# Fitting a nanobody to the loops of YigI

A surface that mixes aromatic rings, prolines and charged loops sets a binder two tasks: covering nonpolar patches and leaving nearby polar groups with partners or water. Here that surface belongs to YigI, a medium/long-chain acyl-CoA thioesterase from Pseudomonadota.

Target sequence: MSQTPLSPSLLEPPSGLQTHLGFELTEWSRDHARVELDFAPHLHNRQGLLHGGIHALMLDTAMGYAGCYTGDPERKQDALTLSLTVNYIGQLQGKRIIATAKRTGGGRRTYFAEATVTDETGAIAASATGVFRYRSGPLTA

Starting nanobody: QLQLVESGGGLVQAGGSMRLSCAASRNILPYTVGWHRQAPGKQRELVAKILVEETKYADSVKGRFTISRDNTKNTVYLQMNSLKVEDTAVYYCAAVYWLGSDLYWGQGTQVTVSS

The predicted pose of the binder on its target:
């Protein structure tokens, strides 16, 4: 992905970082998104726990998608992260890391979202809130 | 980097049916994926496109063609029913990230409808 994980998932094609880490958007609908990642040993810290930065990346990515669904293949909607607050709650027990996000409110220029990181067993690792600013039109290359 | 491979083309009699597949090398849920076609001597034209579950069709194929996707296989399908001789063309799968402008193209598959 990039050195700036909060921006590339919304402003650029999913490429280097997303491909390298292997996470994928698996659900996307109005005000909702789900992003999943398989366990990879290099994503853990020295104690075998998923790095906090990976939680934040997945939470931010999911919340970004959740606010940008338009329901129209001809209408594009982009957004930038203005703030992201993450609470690290516990340890994952399984091998499938899941970030699930919803858009919780907003207006014409700004939206609010929430997200959690869980696994396939239902363990909860992190939660987040975020504030995002809508942008018009697609980015040019 | 995104690679698209079409399959399913061939020869079919008018009135028949055929299903094309476009297999992607990675998850394409955030991509608008479409089928385009190019008949000999004509310009390439959009046939159908899909983003997530929302679809659009060219007027010439509405009611006869259905675009769909299977995200577990990273594959988009074009079901073509009630085929006409004028549907004869090379069919190309194309994808664009929903925020992007650059299209990724497959190499195409020939569909020939005989009378």
């Amino acid at each position: 992905m990039s050195q700036t994980p909060l921006s590339p998932s919304l402003l650029e094609p999913p490429s280097g970082l997303q491909t390298h880490l292997g996470f994928e958007l698996t659900e996307w609908s109005r005000d909702h998104a789900r992003v999943e990642l398989d366990f990879a040993p290099h994503l853990h810290n020295r104690q075998g726990l998923l790095h906090g930065g990976i939680h934040a990346l997945m939470l931010d990515t999911a919340m970004g998608y959740a606010g940008c669904y338009t329901g129209d293949p001809e209408r594009k909607q982009d957004a930038l992260t203005l703030s992201l607050t993450v609470n690290y709650i516990g340890q994952l027990q399984g091998k499938r890391i899941i970030a699930t996000a919803k858009r919780t409110g907003g207006g014409r220029r700004t939206y609010f979202a929430e997200a959690t990181v869980t696994d396939e067993t239902g363990a909860i690792a992190a939660s987040a809130t975020g504030v995002f600013r809508y942008r018009s039109g697609p980015l040019t290359a | 980097q995104l690679q698209l491979v079409e399959s399913g083309g061939g020869l079919v009699q008018a009135g028949g049916s055929m299903r094309l597949s476009c297999a992607a090398s990675r998850n394409i849920l955030p991509y608008t994926v479409g089928w385009h076609r190019q008949a000999p001597g004509k310009q390439r034209e959009l046939v159908a496109k899909i983003l997530v579950e929302e679809t659009k069709y060219a007027d010439s194929v509405k009611g006869r063609f259905t675009i769909s996707r299977d995200n577990t296989k990273n594959t988009v399908y074009l079901q073509m029913n009630s085929l006409k001789v004028e549907d004869t063309a090379v069919y190309y799968c194309a994808a664009v990230y929903w925020l992007g402008s650059d299209l990724y193209w497959g190499q195409g598959t020939q569909v020939t409808v005989s009378s």

All structures and outcomes here are computed from models of the interface, not measured. Numbering is sequential along each chain, and residues belong to the nanobody unless marked as the target's.

## 1. E54→N

What does E54→N in CDR2 do to the starting design?

Computed binding goes up. Glutamate rests against target G71 and P73. Asparagine keeps the first contact and adds a hydrogen bond to target Y69, which plausibly explains the gain. This variant becomes the running best.

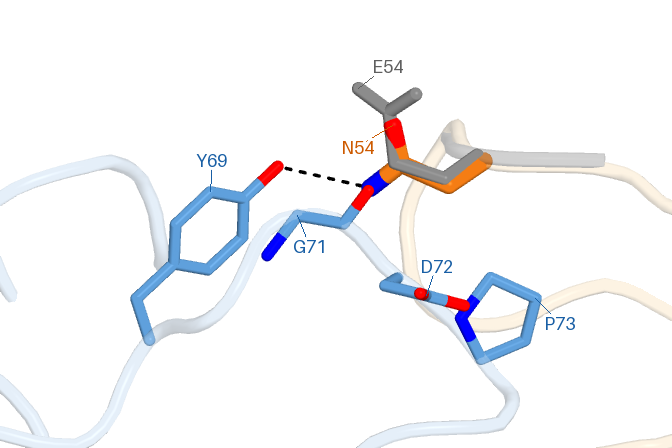
E54→N near target Y69, G71 and P73, with the old side chain gray, the new one orange and target residues blue. Here and below, any dashes link polar atoms that lie close in one sampled model; the text counts only contacts that most of the models share.

## 2. P30→V

How does P30→V in CDR1 fare?

It ranks far lower and is dropped. Proline lies against target L25 and Y65, but the valine variant cannot be placed reliably. Branching next to the backbone may disturb the loop.

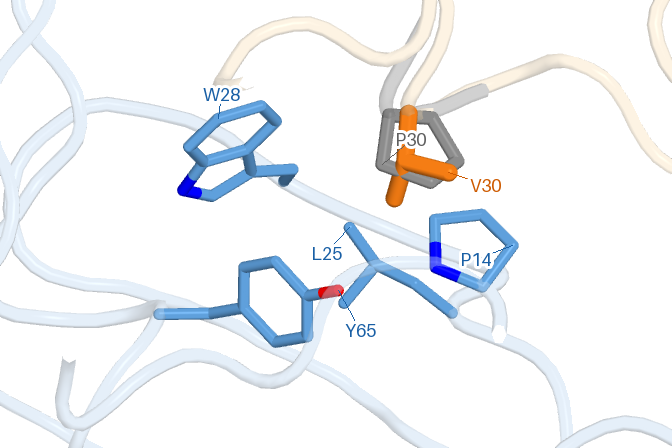
P30→V beside target L25, W28 and Y65.

## 3. P30→A and W98→Y

What follows from pairing P30→A with W98→Y in CDR3?

Predicted affinity is higher, and both changes carry forward. In a shifted pose, A30 keeps target Y65 but leaves target L25. Y98 retains target W28 and exchanges target C68, K76 and Q77 for target Y65. Smaller side chains may settle better, though neither change can be credited alone.

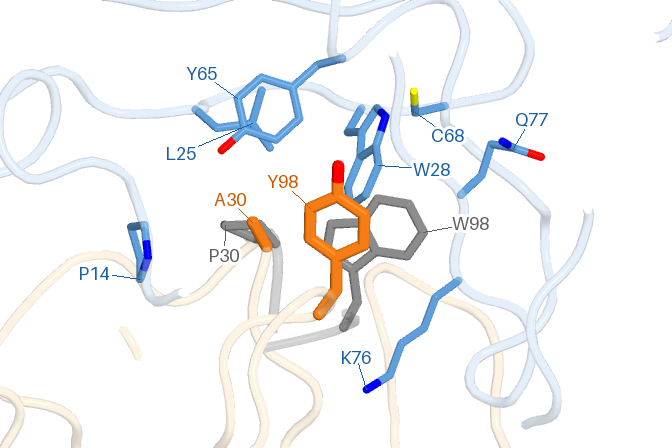
P30→A and W98→Y among target L25, W28, Y65 and K76.

## 4. T32→F and Y98→M

Where does T32→F in CDR1, together with Y98→M, rank?

Far lower, so the running best stands. T32 only grazes target P73, whereas phenylalanine meets target P73, R75, K76 and T140. M98 adds target C68 and a backbone hydrogen bond to target K76. However, the pose shifts and K49 loses its salt bridge to target E74, perhaps outweighing the new contacts.

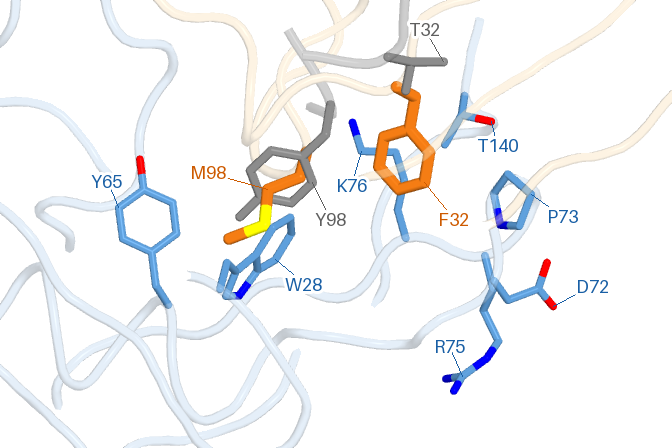
T32→F and Y98→M with target W28, Y65, P73 and K76.

## 5. N54→S and Y97→E

How do N54→S and, in CDR3, Y97→E affect computed binding?

It goes down sharply, and neither is kept. Serine hydrogen-bonds to the backbone of target G71 in place of target Y69. Glutamate forfeits tyrosine's contacts with target P13 and P14 and its hydrogen bond to target Y65. The pose moves, and either change could contribute.

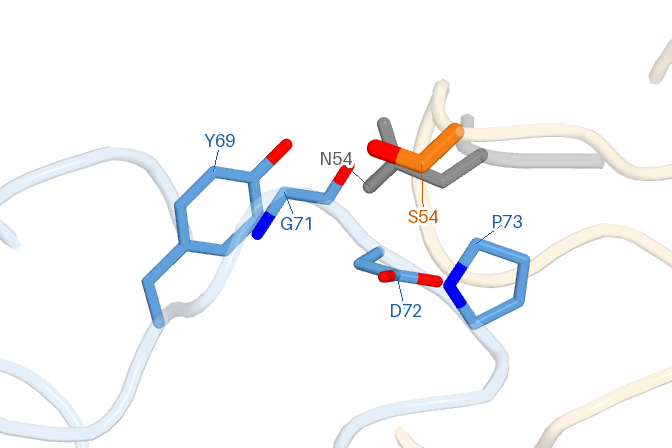
N54→S near target Y69 and G71.

## 6. N54→Y and Y98→W

Is a stronger or weaker binder expected from N54→Y with Y98→W?

A weaker one is expected, so both are dropped. Y54 lies against target D72 and P73, without the hydrogen bond to target Y69. As the pose shifts, W98 regains target C68, K76 and Q77 but leaves target Y65. Either loss may matter.

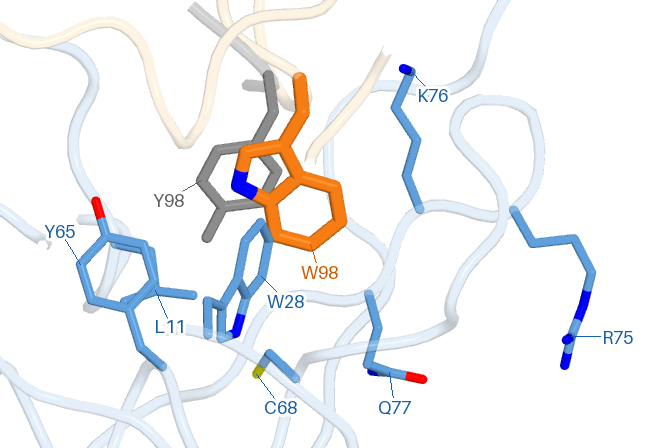
Y98→W among target W28, Y65, C68 and K76.

## 7. V52→W and Y98→R

What happens with V52→W in CDR2 plus Y98→R?

The pair is predicted to be very damaging and is discarded. V52 and Y98 both touch target W28 in the running best. The variant has no trustworthy pose, so crowding or charge beside that ring is only a possible cause.

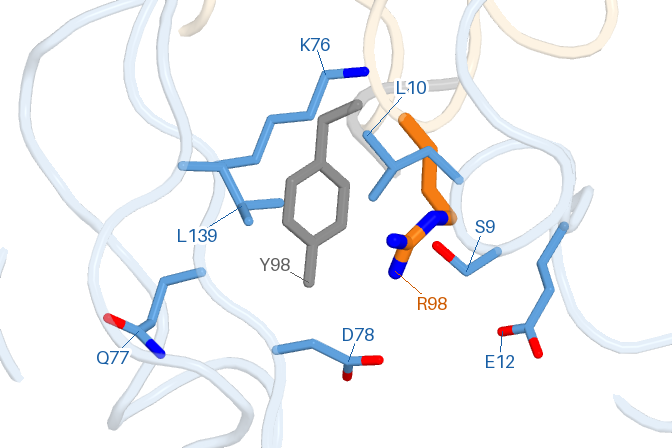
Y98→R, laid onto the earlier design's pose, near target E12, K76, Q77 and D78.

## 8. T32→E

How does T32→E compare with the running best?

It ranks far lower and is set aside. Threonine sits at the edge of target P73, and no dependable pose emerges with glutamate. Its charge may be costly to shield from water there.

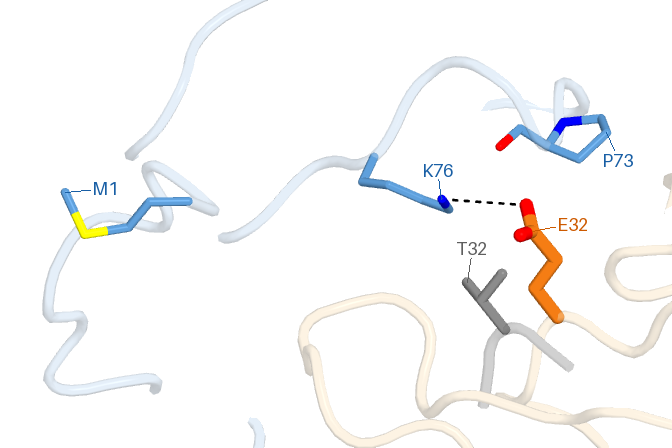
T32→E with target M1, P73 and K76.

## 9. T32→V

What does T32→V do at the same position?

Computed binding goes up, and V32 joins the running best. Replacing threonine's hydroxyl with a methyl turns a glancing touch into packing against target P73. A nonpolar group of similar size probably suits the proline ring better.

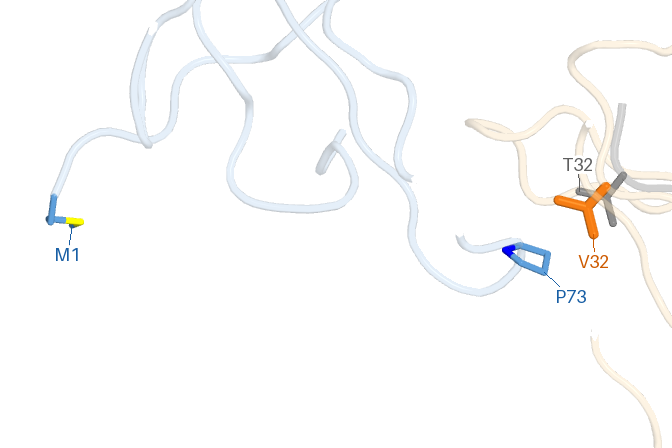
T32→V with target M1 and P73.

## 10. L99→I

How does the design respond to L99→I in CDR3?

The change is predicted to be tolerated, ranking about the same, and L99 stays. Both isomers touch target D78. Isoleucine also reaches target E12, with no evident benefit.

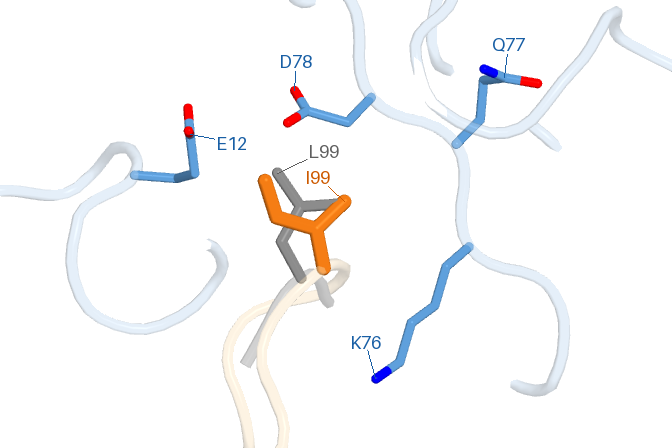
L99→I beside target E12 and D78.

## 11. L29→N

What is the effect of L29→N in CDR1?

Predicted affinity is lower, so L29 remains. Leucine lies along the target strand at L25, T26 and E27. Asparagine touches only target L25, and its hydrogen bond to that residue's backbone apparently fails to repay the lost coverage.

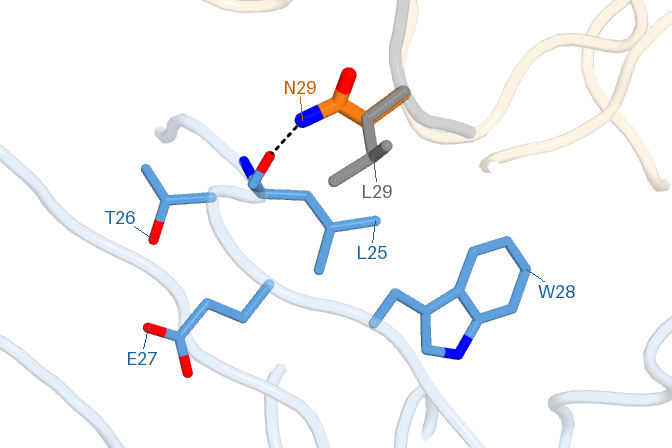
L29→N along target L25, T26, E27 and W28.

## 12. V52→I

Which way does V52→I move computed binding?

Down, and valine is retained. Both side chains contact target W28 and Y69, so these contacts do not explain the result. Nearby, K49 replaces K56 against target P73, hinting that the extra carbon nudges CDR2.

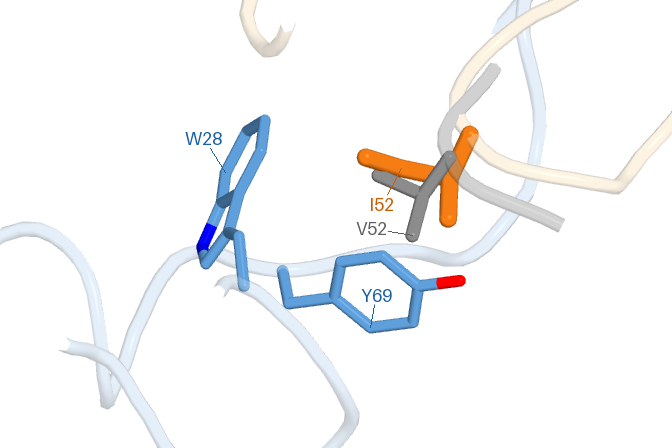
V52→I beside target W28 and Y69.

## 13. Y97→E

How does Y97→E fare on its own?

The variant is expected to be a weaker binder, and Y97 stays. Tyrosine covers target P13 and P14 and hydrogen-bonds to target Y65, while glutamate merely brushes target Y65 and K76 in a shifted pose. The ring and hydroxyl seem to offer a fit that a carboxylate cannot reproduce.

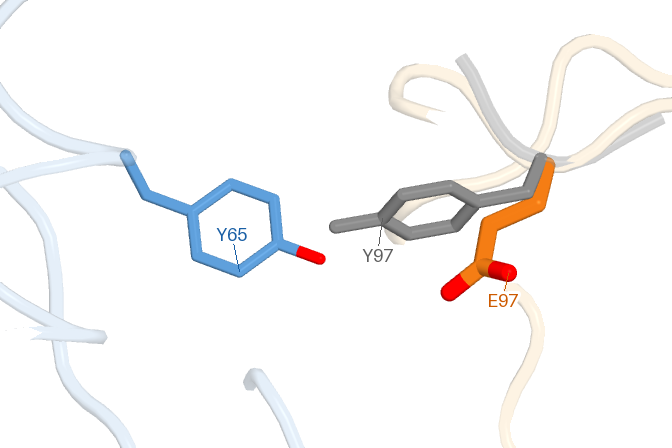
Y97→E near target Y65, with the old binder laid onto the new pose.

## 14. Y98→W and L99→G

What comes of combining Y98→W with L99→G?

The combination ranks lower and is not kept. Tryptophan leaves target Y65 for target C68, K76, Q77 and D78. Glycine has no side chain to replace leucine against target D78 and may loosen the loop. The two effects cannot be separated.

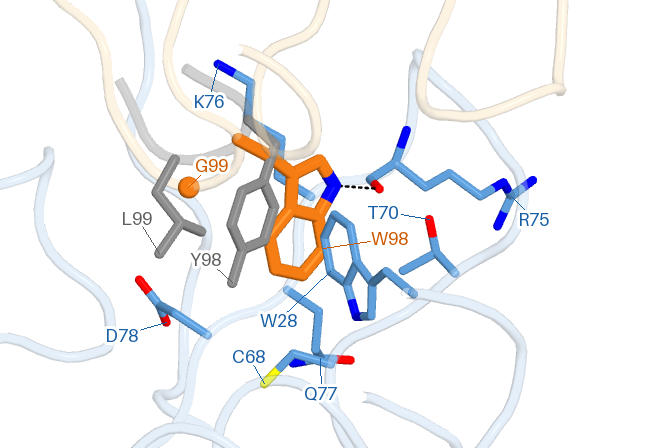
Y98→W and L99→G among target W28, C68, K76 and D78.

## 15. V52→L and T55→F

How do two CDR2 changes, V52→L and T55→F, alter predicted affinity?

It is much lower, and both are dropped. L52 still meets target W28 and Y69. T55 skims target P73, while F55 finds no lasting partner. Elsewhere, A30 and Y98 both lose target Y65, suggesting a disturbance that spreads beyond CDR2.

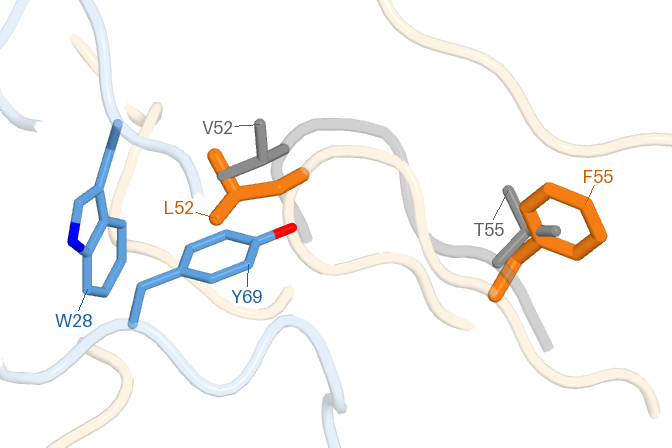
V52→L and T55→F with target W28 and Y69.

## 16. V96→R and Y98→F

What do two CDR3 changes, V96→R and Y98→F, do together?

They are predicted to be advantageous, and both carry forward. V96 has no consistent target contact, but arginine reaches the backbone of target P73 with a hydrogen bond, despite the nearby positive charge of target K76. F98 keeps target W28 and Y65 without a hydroxyl. Either change could be responsible.

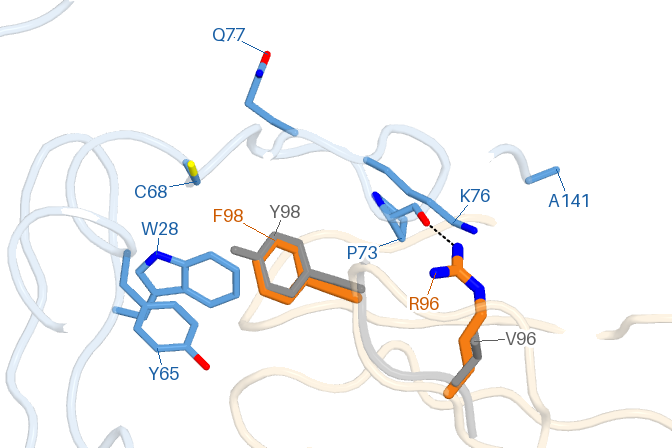
V96→R and Y98→F among target W28, Y65, P73 and K76.

## 17. L29→I and L99→Y

Where does a variant with L29→I and L99→Y rank?

Far below the running best, which stands. I29 keeps leucine's other strand contacts but loses target W28. Y99 trades target L11 for target E12 and Y65, while F98 loses target Y65. The new ring may displace its neighbor, though the change at 29 could also contribute.

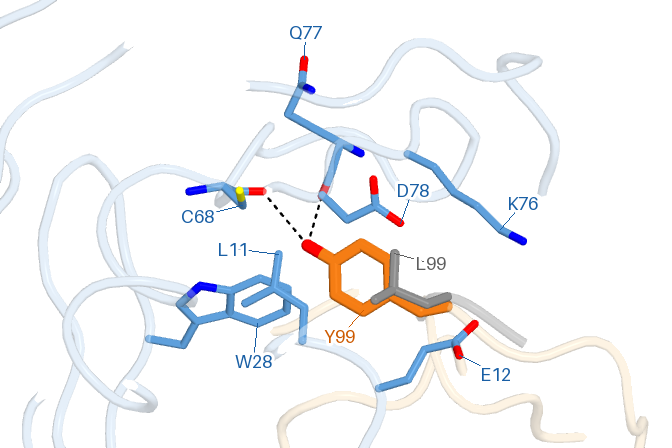
L99→Y near target L11, E12, Q77 and D78.

## What the predictions favor

The overall best design carries P30→A, T32→V, E54→N, V96→R and W98→F. It ranks far higher than the start, and its interface is predicted with moderate confidence.

Final sequence: QLQLVESGGGLVQAGGSMRLSCAASRNILAYVVGWHRQAPGKQRELVAKILVENTKYADSVKGRFTISRDNTKNTVYLQMNSLKVEDTAVYYCAARYFLGSDLYWGQGTQVTVSS

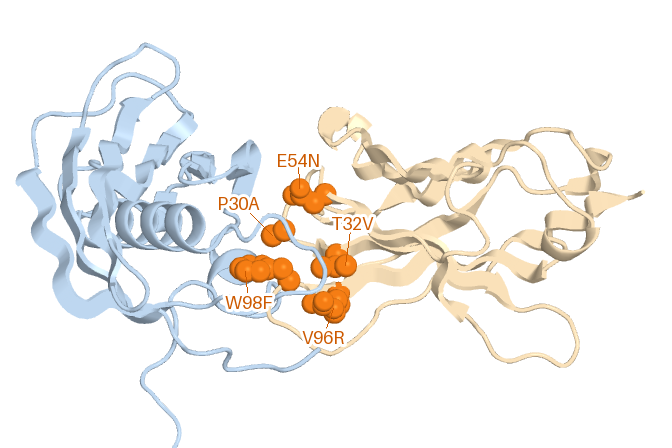
The final complex, with the target pale blue, the binder pale orange and side chains that differ from the start as orange spheres.

The predictions favor closely fitted nonpolar side chains supported by a few hydrogen bonds. Single changes give the clearest evidence: leucine at 29 along the target strand, valine at 32 against target P73, valine at 52 against target W28 and Y69, asparagine at 54 bonding to target Y69, and tyrosine at 97 spanning target P13, P14 and Y65.

Paired changes give less direct support for alanine at 30, arginine at 96, and phenylalanine or tyrosine at 98 against target W28 and Y65. Position 99 accepts leucine or isoleucine. K49 supplies a salt bridge to target E74, though its value is not tested directly.

The models argue against valine at 30, glutamate at 32 or 97, asparagine at 29, and even modest extra bulk at 52. Added contacts are no guarantee: several variants that gain them while position 98 loses target Y65 rank lower.